# Side-chain replacements in a nanobody against an Actinomycetota toxin

The target is the toxin component of a toxin-antitoxin system from Actinomycetota, or possibly one domain of it.

Target sequence: MNVLGEVLVEPNALKHGLSPEEVRYAWDTPIACRQRNGQDDPPIWIAVGVLPDGRLAELVAFEDRQGRWRVFHAMTPPTKKFQRELRLNRR

Starting nanobody, numbered sequentially along the chain: QVQLVESGGALVQPGGSLRLSCAASGFTGSINNARWYRQAPGKEREWVAGMMIPPGHKSYEDSVKGRFTISRDDARNTVYLQMNSLKPEDTAVYYCNVGFGDTYWGQGTQVTVSS

Here is the predicted structure of the unmutated complex.
């Protein structure tokens, strides 16, 4: 049975050509991940993760009340702006 | 092939403590995203705790918050669930889950909290 897993890929996350399987893999293999600064509810998290073929992807997600990660943005390669935000979001 | 083995389940009295372990193998690298679930007889499987490293974020289902702690030993590819102040309603089979693009489950370990 294909159980809906702990990483749910929202339709918008597929717009840049990554498959749901690739997005879930990258979310589960992060090299950096931080909570975005701000007052989002639920809080927004950003990450750079490793795709199955070794490329890097940028990802944006939130954690729902059942502990599931819902990824709503994913693309490769990560932009410089995104990489900068990832490091700056720890302030 | 990722393989998971849960252990540490036992029969304990209310107020007792247990430490569950989840040993993972069949992959290279670190466990970055780990979760614990439980399923009581006649009930749906429910999420208990989760952990994401980086950055070390941990989250818990409301009924276990303050009593349970999820942790990781990276050197041993093992995830733990420390369960304190156990209650009869914590009785369940506990399952761990680590993510690597696919969802992997072990056999589970039985925790019984009874007088």
């Amino acid at each position: 049975m294909n159980v809906l897993g702990e990483v749910l890929v929202e339709p918008n996350a597929l717009k840049h050509g990554l498959s749901p399987e690739e997005v879930r893999y990258a979310w589960d293999t992060p090299i950096a991940c931080r909570q975005r600064n701000g007052q989002d509810d639920p809080p927004i998290w950003i990450a750079v993760g490793v795709l199955p073929d070794g490329r890097l992807a940028e990802l944006v997600a939130f954690e729902d009340r059942q502990g599931r990660w819902r990824v709503f943005h994913a693309m490769t390669p990560p932009t410089k702006k995104f990489q900068r935000e990832l490091r700056l979001n720890r302030r | 092939q990722v393989q998971l083995v849960e252990s540490g389940g036992a029969l304990v009295q209310p107020g007792g403590s247990l430490r569950l372990s989840c040993a993972a193998s069949g992959f290279t690298g670190s466990i970055n995203n780990a979760r614990w679930y439980r399923q009581a007889p006649g009930k749906e499987r429910e999420w208990v705790a989760g952990m994401m490293i980086p950055p070390g974020h941990k989250s818990y289902e409301d009924s276990v918050k303050g009593r349970f702690t999820i942790s990781r030993d990276d050197a041993r590819n093992t995830v733990y669930l420390q369960m304190n102040s156990l209650k009869p309603e914590d009785t369940a089979v506990y399952y761990c889950n680590v993510g690597f693009g696919d969802t992997y489950w072990g056999q589970g370990t039985q925790v019984t909290v009874s007088s």

Nothing here has been measured: all structures and effects on binding are computed predictions.

## p.Ser30Pro/p.Pro54Phe

The binder's Ser30, in CDR1, has no steady partner, while its Pro54, in CDR2, rests on target Pro30 and Ala32. Judged against the starting design, this mutant's predicted hold is firmer, and it becomes the running best.

The new proline meets target Tyr25, Asp28 and Thr29, and the phenylalanine spans target Pro30 through Cys33. Either replacement may help by burying more surface.

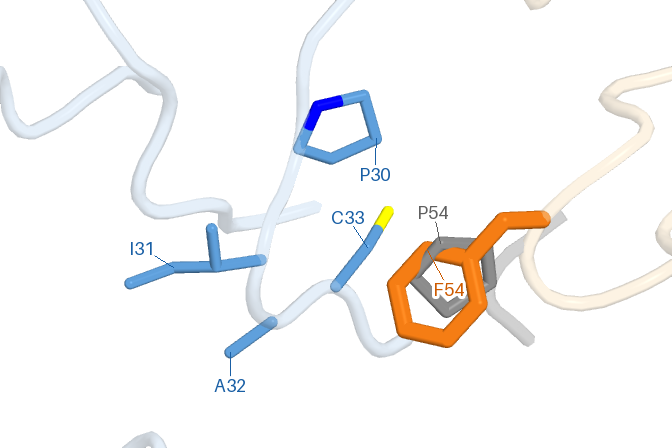
p.Pro54Phe, with the old side chain gray, the new one orange and target Pro30 through Cys33 blue. Dashes in these pictures mark polar contacts in a single prediction; only those that persist from model to model count as bonds in the text.

## p.Phe54Val/p.Thr103Ile

Binder Phe54 covers target Pro30 through Cys33; binder Thr103, in CDR3, makes no lasting contact. With these replacements, the nanobody likely ranks above the running best in predicted binding, and both are kept.

Valine touches only target Pro30 and Ala32, but binder Ile103 reaches target Glu6, and binder Phe100 gains target Glu6 and Val7. Closer CDR3 engagement may outweigh the smaller CDR2 footprint.

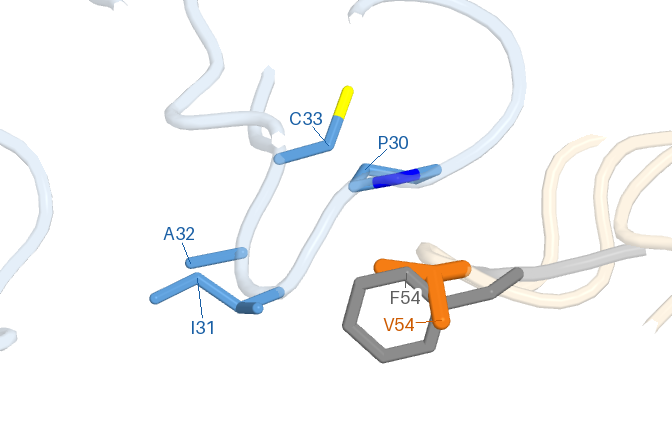
p.Phe54Val beside target Pro30, Ile31, Ala32 and Cys33.

## p.Asn32Asp/p.Ser59Arg

Binder Asn32, in CDR1, lies against target Pro30, and binder Ser59, in CDR2, hydrogen-bonds to target Glu63. If tested, this mutant is expected to come out far behind the running best.

The nanobody docks differently, the aspartate pairing with target Arg87 and the arginine lying on target Pro30 and Ile31. One or both new charges may suit the original site poorly.

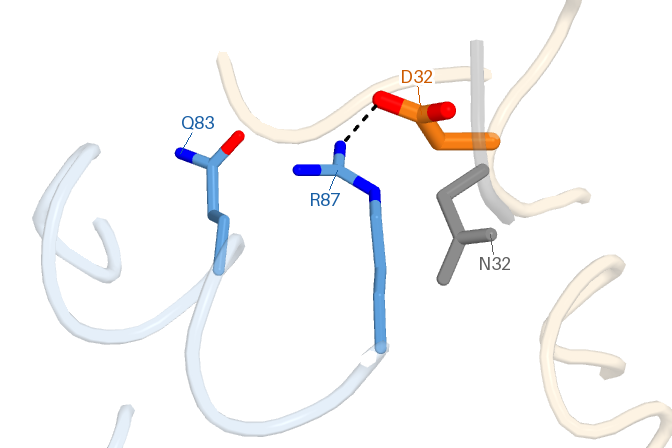
p.Asn32Asp near target Gln83 and Arg87, with the old binder superposed on the new pose.

## p.Val54Ala/p.Ile103Val

Binder Val54 contacts target Pro30 and Ala32, and binder Ile103 contacts target Glu6. Shortening both is predicted to weaken affinity greatly.

Alanine only grazes the target, the new valine finds no steady partner, and the pose shifts. The smaller side chains probably fall short of their former neighbours.

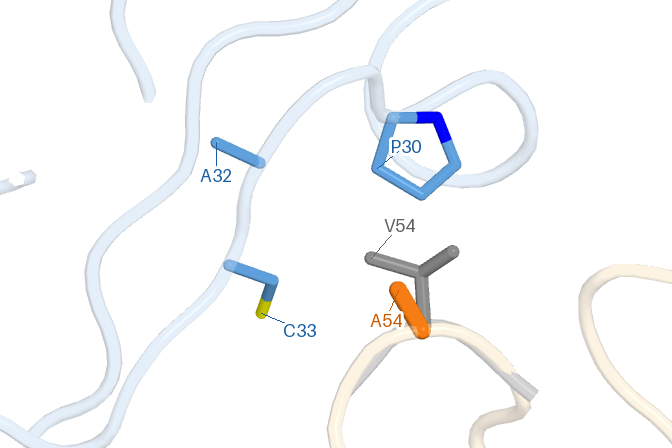
p.Val54Ala beside target Pro30, Ala32 and Cys33.

## p.Phe100Leu/p.Ile103Ser

In CDR3, Phe100 touches target Glu6, Val7, Trp27, Asp28 and Trp69, its backbone bonding to Asp28; binder Ile103 leans on target Glu6. When these replacements enter the running best, modelled binding improves, and both are carried forward.

In a shifted pose, leucine meets target Tyr25 and keeps the backbone bond, while serine hydrogen-bonds to target Glu6. Binder Asn33 gains a bond to the target's Trp27 backbone, and the binder's Gly101 backbone gains one to target Arg24. This polar network plausibly repays the lost aromatic contacts.

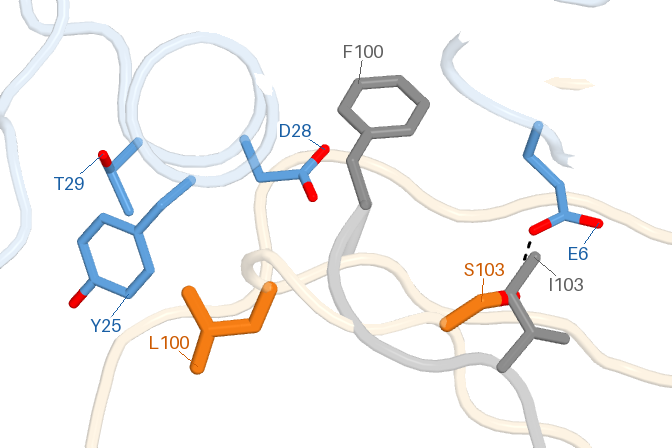
p.Phe100Leu/p.Ile103Ser near target Glu6, Tyr25 and Asp28, with the old binder superposed on the new pose.

## p.Asn32Ser/p.Gly101Tyr

Binder Asn32 touches target Pro30, and the backbone of Gly101, in CDR3, bonds to target Arg24 and Asp28. Judged against the running best, the mutant's predicted hold is much looser.

Serine bonds to the target's Asp28 backbone, but tyrosine has no steady contact. The loop may need glycine's small size or flexibility to present its backbone.

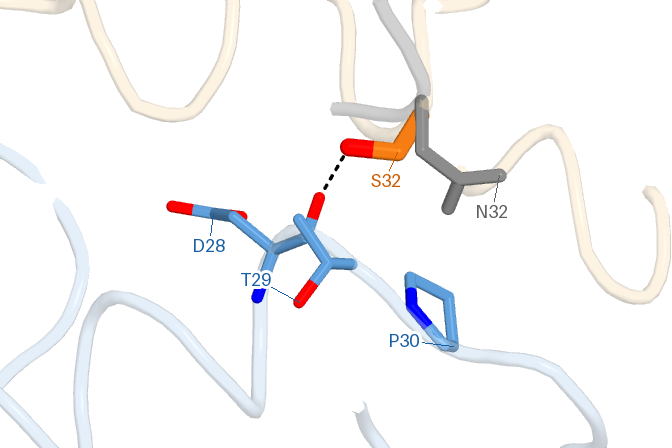
p.Asn32Ser beside target Asp28, Thr29 and Pro30.

## p.Asn32Ala/p.Ser103Gly

Binder Asn32 sits on target Pro30, and binder Ser103 bonds to target Glu6. With this pair, predicted binding ranks far below that of the running best.

Alanine still reaches target Pro30, but glycine has no hydroxyl to offer, and binder Leu100 loses its backbone bond. A less securely anchored CDR3 is a likely cause.

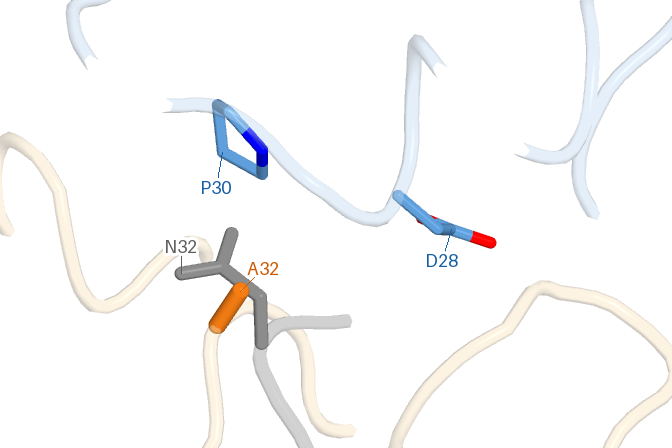
p.Asn32Ala beside target Asp28 and Pro30.

## p.Gly99Ser/p.Gly101Arg

In CDR3, Gly99 brushes target Asp28, while binder Gly101 bonds to target Arg24 and Asp28. If tested, this mutant is predicted to finish far behind the running best.

Serine adds little, and arginine lies on target Tyr25. Binder positions 100 and 101 both lose their backbone bonds, suggesting that the loop no longer fits the target helix.

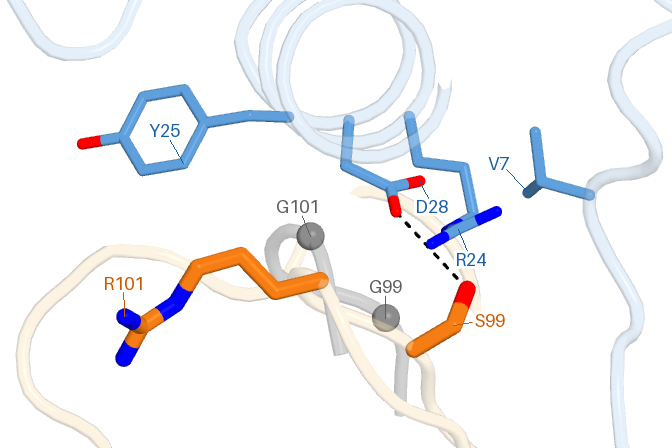
p.Gly99Ser/p.Gly101Arg near target Val7, Arg24, Tyr25 and Asp28.

## p.Asn33Ile/p.Ser103Arg

Asn33, in CDR1, hydrogen-bonds to the target's Asp28 and Trp27 backbone; binder Ser103 bonds to target Glu6. Together, these replacements sharply weaken computed affinity.

The pose shifts, isoleucine merely touches target Asp28, and arginine finds no steady partner despite the acidic Glu6. Lost hydrogen bonds probably explain the decline.

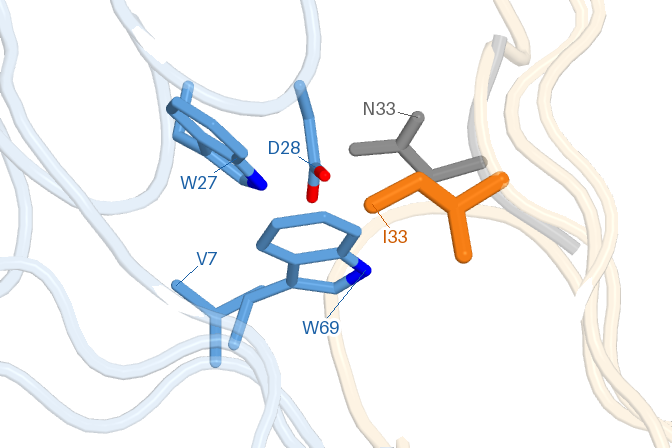
p.Asn33Ile among target Val7, Trp27, Asp28 and Trp69.

## p.Val54Phe/p.Asn97Gln

Binder Val54 meets target Pro30 and Ala32, and Asn97, in CDR3, meets target Glu6. When both are replaced in the running best, predicted binding declines.

Phenylalanine adds target Ile31 and glutamine keeps target Glu6. However, binder Asn33 loses its bond to target Trp27 and binder Pro55 leaves target Trp45, so extra bulk may unsettle neighbouring contacts.

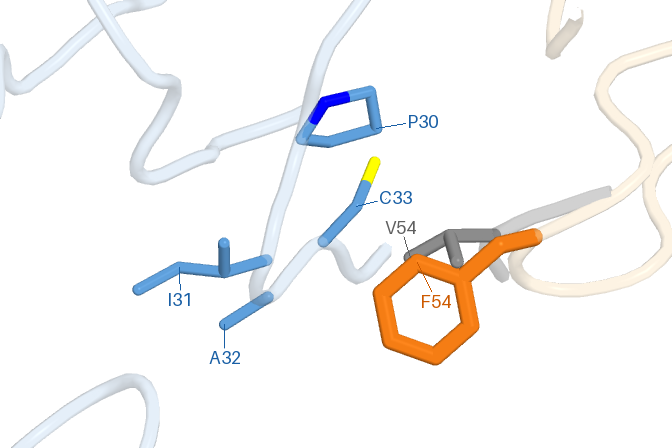
p.Val54Phe beside target Pro30 through Cys33.

## p.Gly99Ser/p.Ser103Tyr

Binder Gly99 skims target Asp28, and binder Ser103 bonds to target Glu6. Judged against the running best, this mutant's modelled hold is looser.

The new serine bonds to target Asp28, while tyrosine touches target Gly5, Glu6 and Arg24 and bonds to the backbone of Glu6 and Val7. These gains apparently fail to offset the bonds lost by binder Asn33 and Leu100.

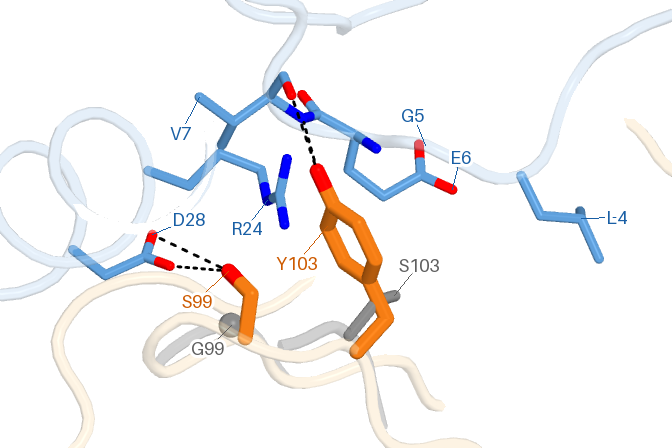
p.Gly99Ser/p.Ser103Tyr near target Gly5, Glu6, Val7, Arg24 and Asp28.

## p.Val54Ser/p.Ser59Asn

Binder Val54 rests on target Pro30 and Ala32, and binder Ser59 bonds to target Glu63. With these replacements, the nanobody is expected to rank far below the running best.

Asparagine preserves that bond, but the new serine makes only glancing contact, and binder Asn97 and Ser103 leave target Glu6. A small polar group probably suits the nonpolar proline and alanine poorly.

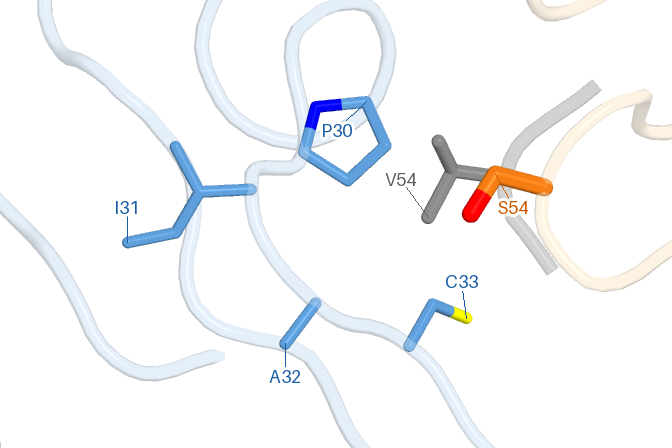
p.Val54Ser beside target Pro30 through Cys33.

## p.Asn32Lys/p.Gly99Met

Binder Asn32 contacts target Pro30, while binder Gly99 scarcely reaches target Asp28. If tested, this mutant should, by prediction, come out far behind the running best.

Lysine only brushes target Asp28 and Thr29, and methionine settles against that aspartate. Binder Asn33, Asn97 and Leu100 each lose a contact, perhaps through crowding by the longer side chains.

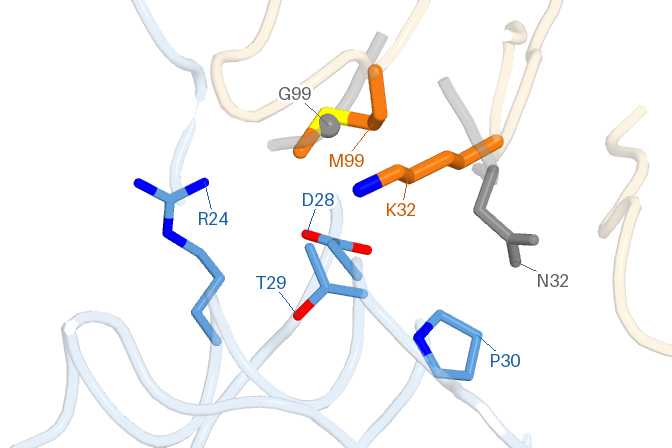
p.Asn32Lys/p.Gly99Met near target Arg24, Asp28, Thr29 and Pro30.

## p.Val54Phe/p.Gly99Ser

Binder Val54 touches target Pro30 and Ala32, and binder Gly99 grazes target Asp28. This combination weakens predicted affinity.

Phenylalanine covers target Pro30 through Cys33 and serine bonds to target Asp28. Binder Asn33 again loses its bond to target Trp27, which may matter; otherwise the contacts do not explain the result.

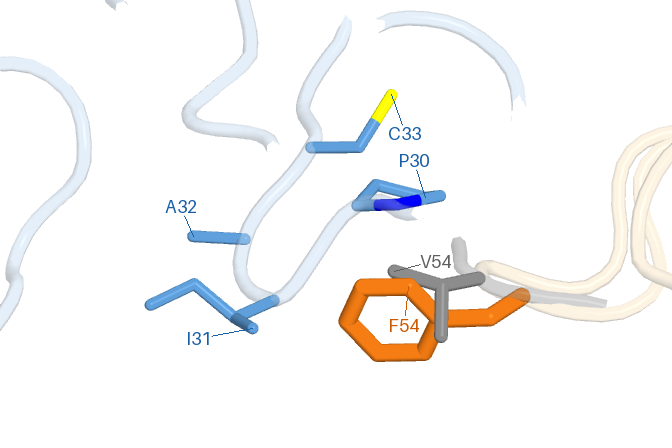
p.Val54Phe with target Pro30, Ile31, Ala32 and Cys33.

## p.Leu100Val/p.Gly101Lys

Binder Leu100 lies on target Tyr25; its backbone bonds to target Asp28, and that of binder Gly101 to target Arg24 and Asp28. When these replacements enter the running best, computed binding declines steeply.

Valine touches target Val7, Arg24 and Asp28, lysine has no lasting partner, and the backbone bonds disappear. Removing the glycine may again be costly, although its effect is not isolated.

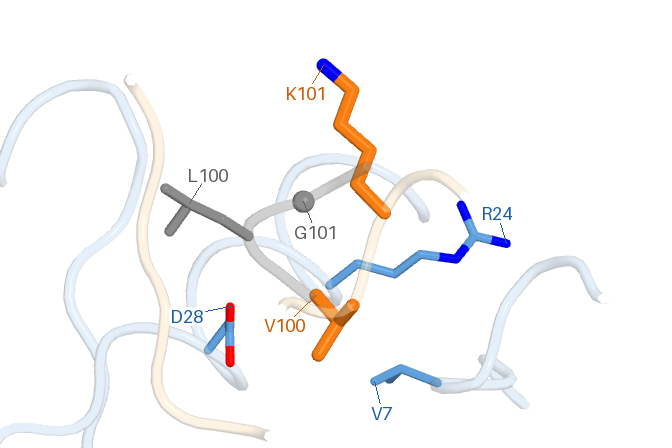
p.Leu100Val/p.Gly101Lys near target Val7, Arg24 and Asp28, with the old binder superposed on the new pose.

## p.Arg35Tyr/p.Ser59Asp

Arg35, in CDR1, lies against target Glu6, and binder Ser59 bonds to target Glu63. Judged against the running best, the mutant's predicted hold is far looser.

No reliable pose emerges, so new contacts cannot be assigned. Removing a positive charge and adding a negative one, each beside a target glutamate, is plausibly unfavourable.

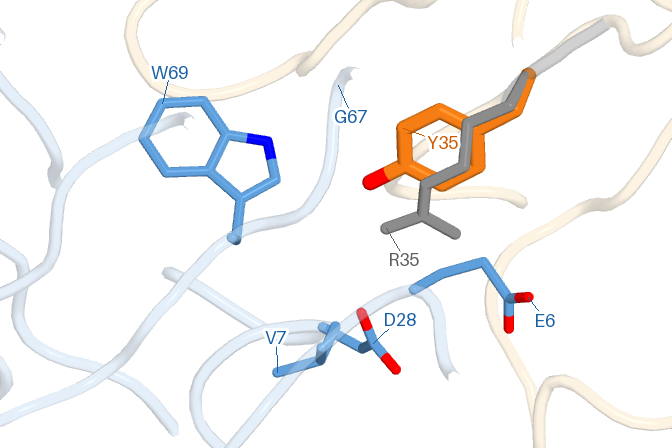
p.Arg35Tyr superposed on the earlier design's pose, near target Glu6, Asp28 and Trp69.

## p.Asn33Lys/p.Leu100Trp

Binder Asn33 bonds to target Trp27 and Asp28, while binder Leu100 engages target Tyr25 and Asp28. With this pair, modelled binding ranks far below that of the running best.

Lysine forms a salt bridge with target Asp28 and touches Trp69; the new tryptophan covers target Tyr25 and Asp28. These contacts seem a poor exchange for the hydrogen bonds lost at binder positions 33, 100 and 101.

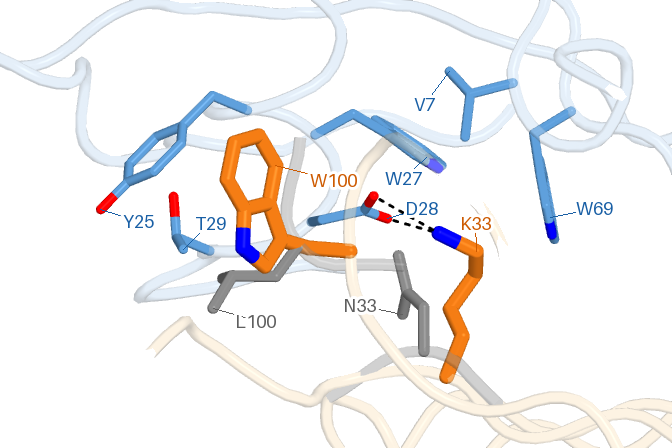
p.Asn33Lys/p.Leu100Trp among target Tyr25, Trp27, Asp28 and Trp69.

## p.Pro55Val/p.Gly101Glu

Pro55, in CDR2, nestles against target Cys33 and Trp45, and binder Gly101 bonds to target Arg24 and Asp28. If tested, this mutant is expected to fall far behind the running best.

The pose shifts, valine retains only target Cys33, and glutamate makes no steady contact. Lost backbone bonds and poorer CDR2 packing may both contribute.

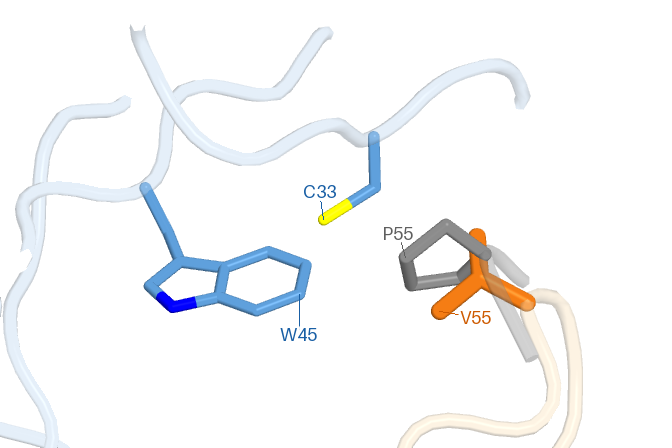
p.Pro55Val beside target Cys33 and Trp45.

## What the target wants from a binder

The overall best design is p.Ser30Pro/p.Pro54Val/p.Phe100Leu/p.Thr103Ser, predicted to bind far better than the start, with a confidently modelled interface.

Final sequence: QVQLVESGGALVQPGGSLRLSCAASGFTGPINNARWYRQAPGKEREWVAGMMIVPGHKSYEDSVKGRFTISRDDARNTVYLQMNSLKPEDTAVYYCNVGLGDSYWGQGTQVTVSS

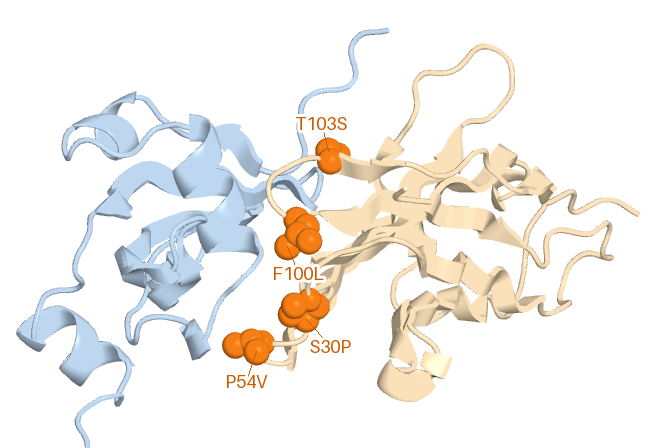
The final complex, with the target pale blue, the binder pale orange and side chains that differ from the start as orange spheres.

Because replacements come in pairs, each positional preference is an inference. The predictions favor hydrogen bonds to the target helix at Arg24, Trp27 and Asp28, supplied by binder Asn33 and the backbone of Leu100 and Gly101. They also favor a compact CDR3, with glycines at 99 and 101, leucine against target Tyr25, and a small hydroxyl at 103 for target Glu6, which binder Arg35, Tyr37 and Asn97 also touch.

In CDR1, Asn32 is preferred against target Pro30, whereas the binder's own Pro30 ends with no steady contact. In CDR2, a medium nonpolar residue at 54 suits target Pro30 and Ala32. Binder Met52, Pro55 and His57 cover the target's tryptophans, and binder His57 and Ser59 bond to target Glu63.

The predictions disfavor side chains at the binder's two glycines, shrinking position 54, and new charges at the interface positions tried. Above all, they disfavor bulk that gains contacts at the expense of the hydrogen bonds to the target helix.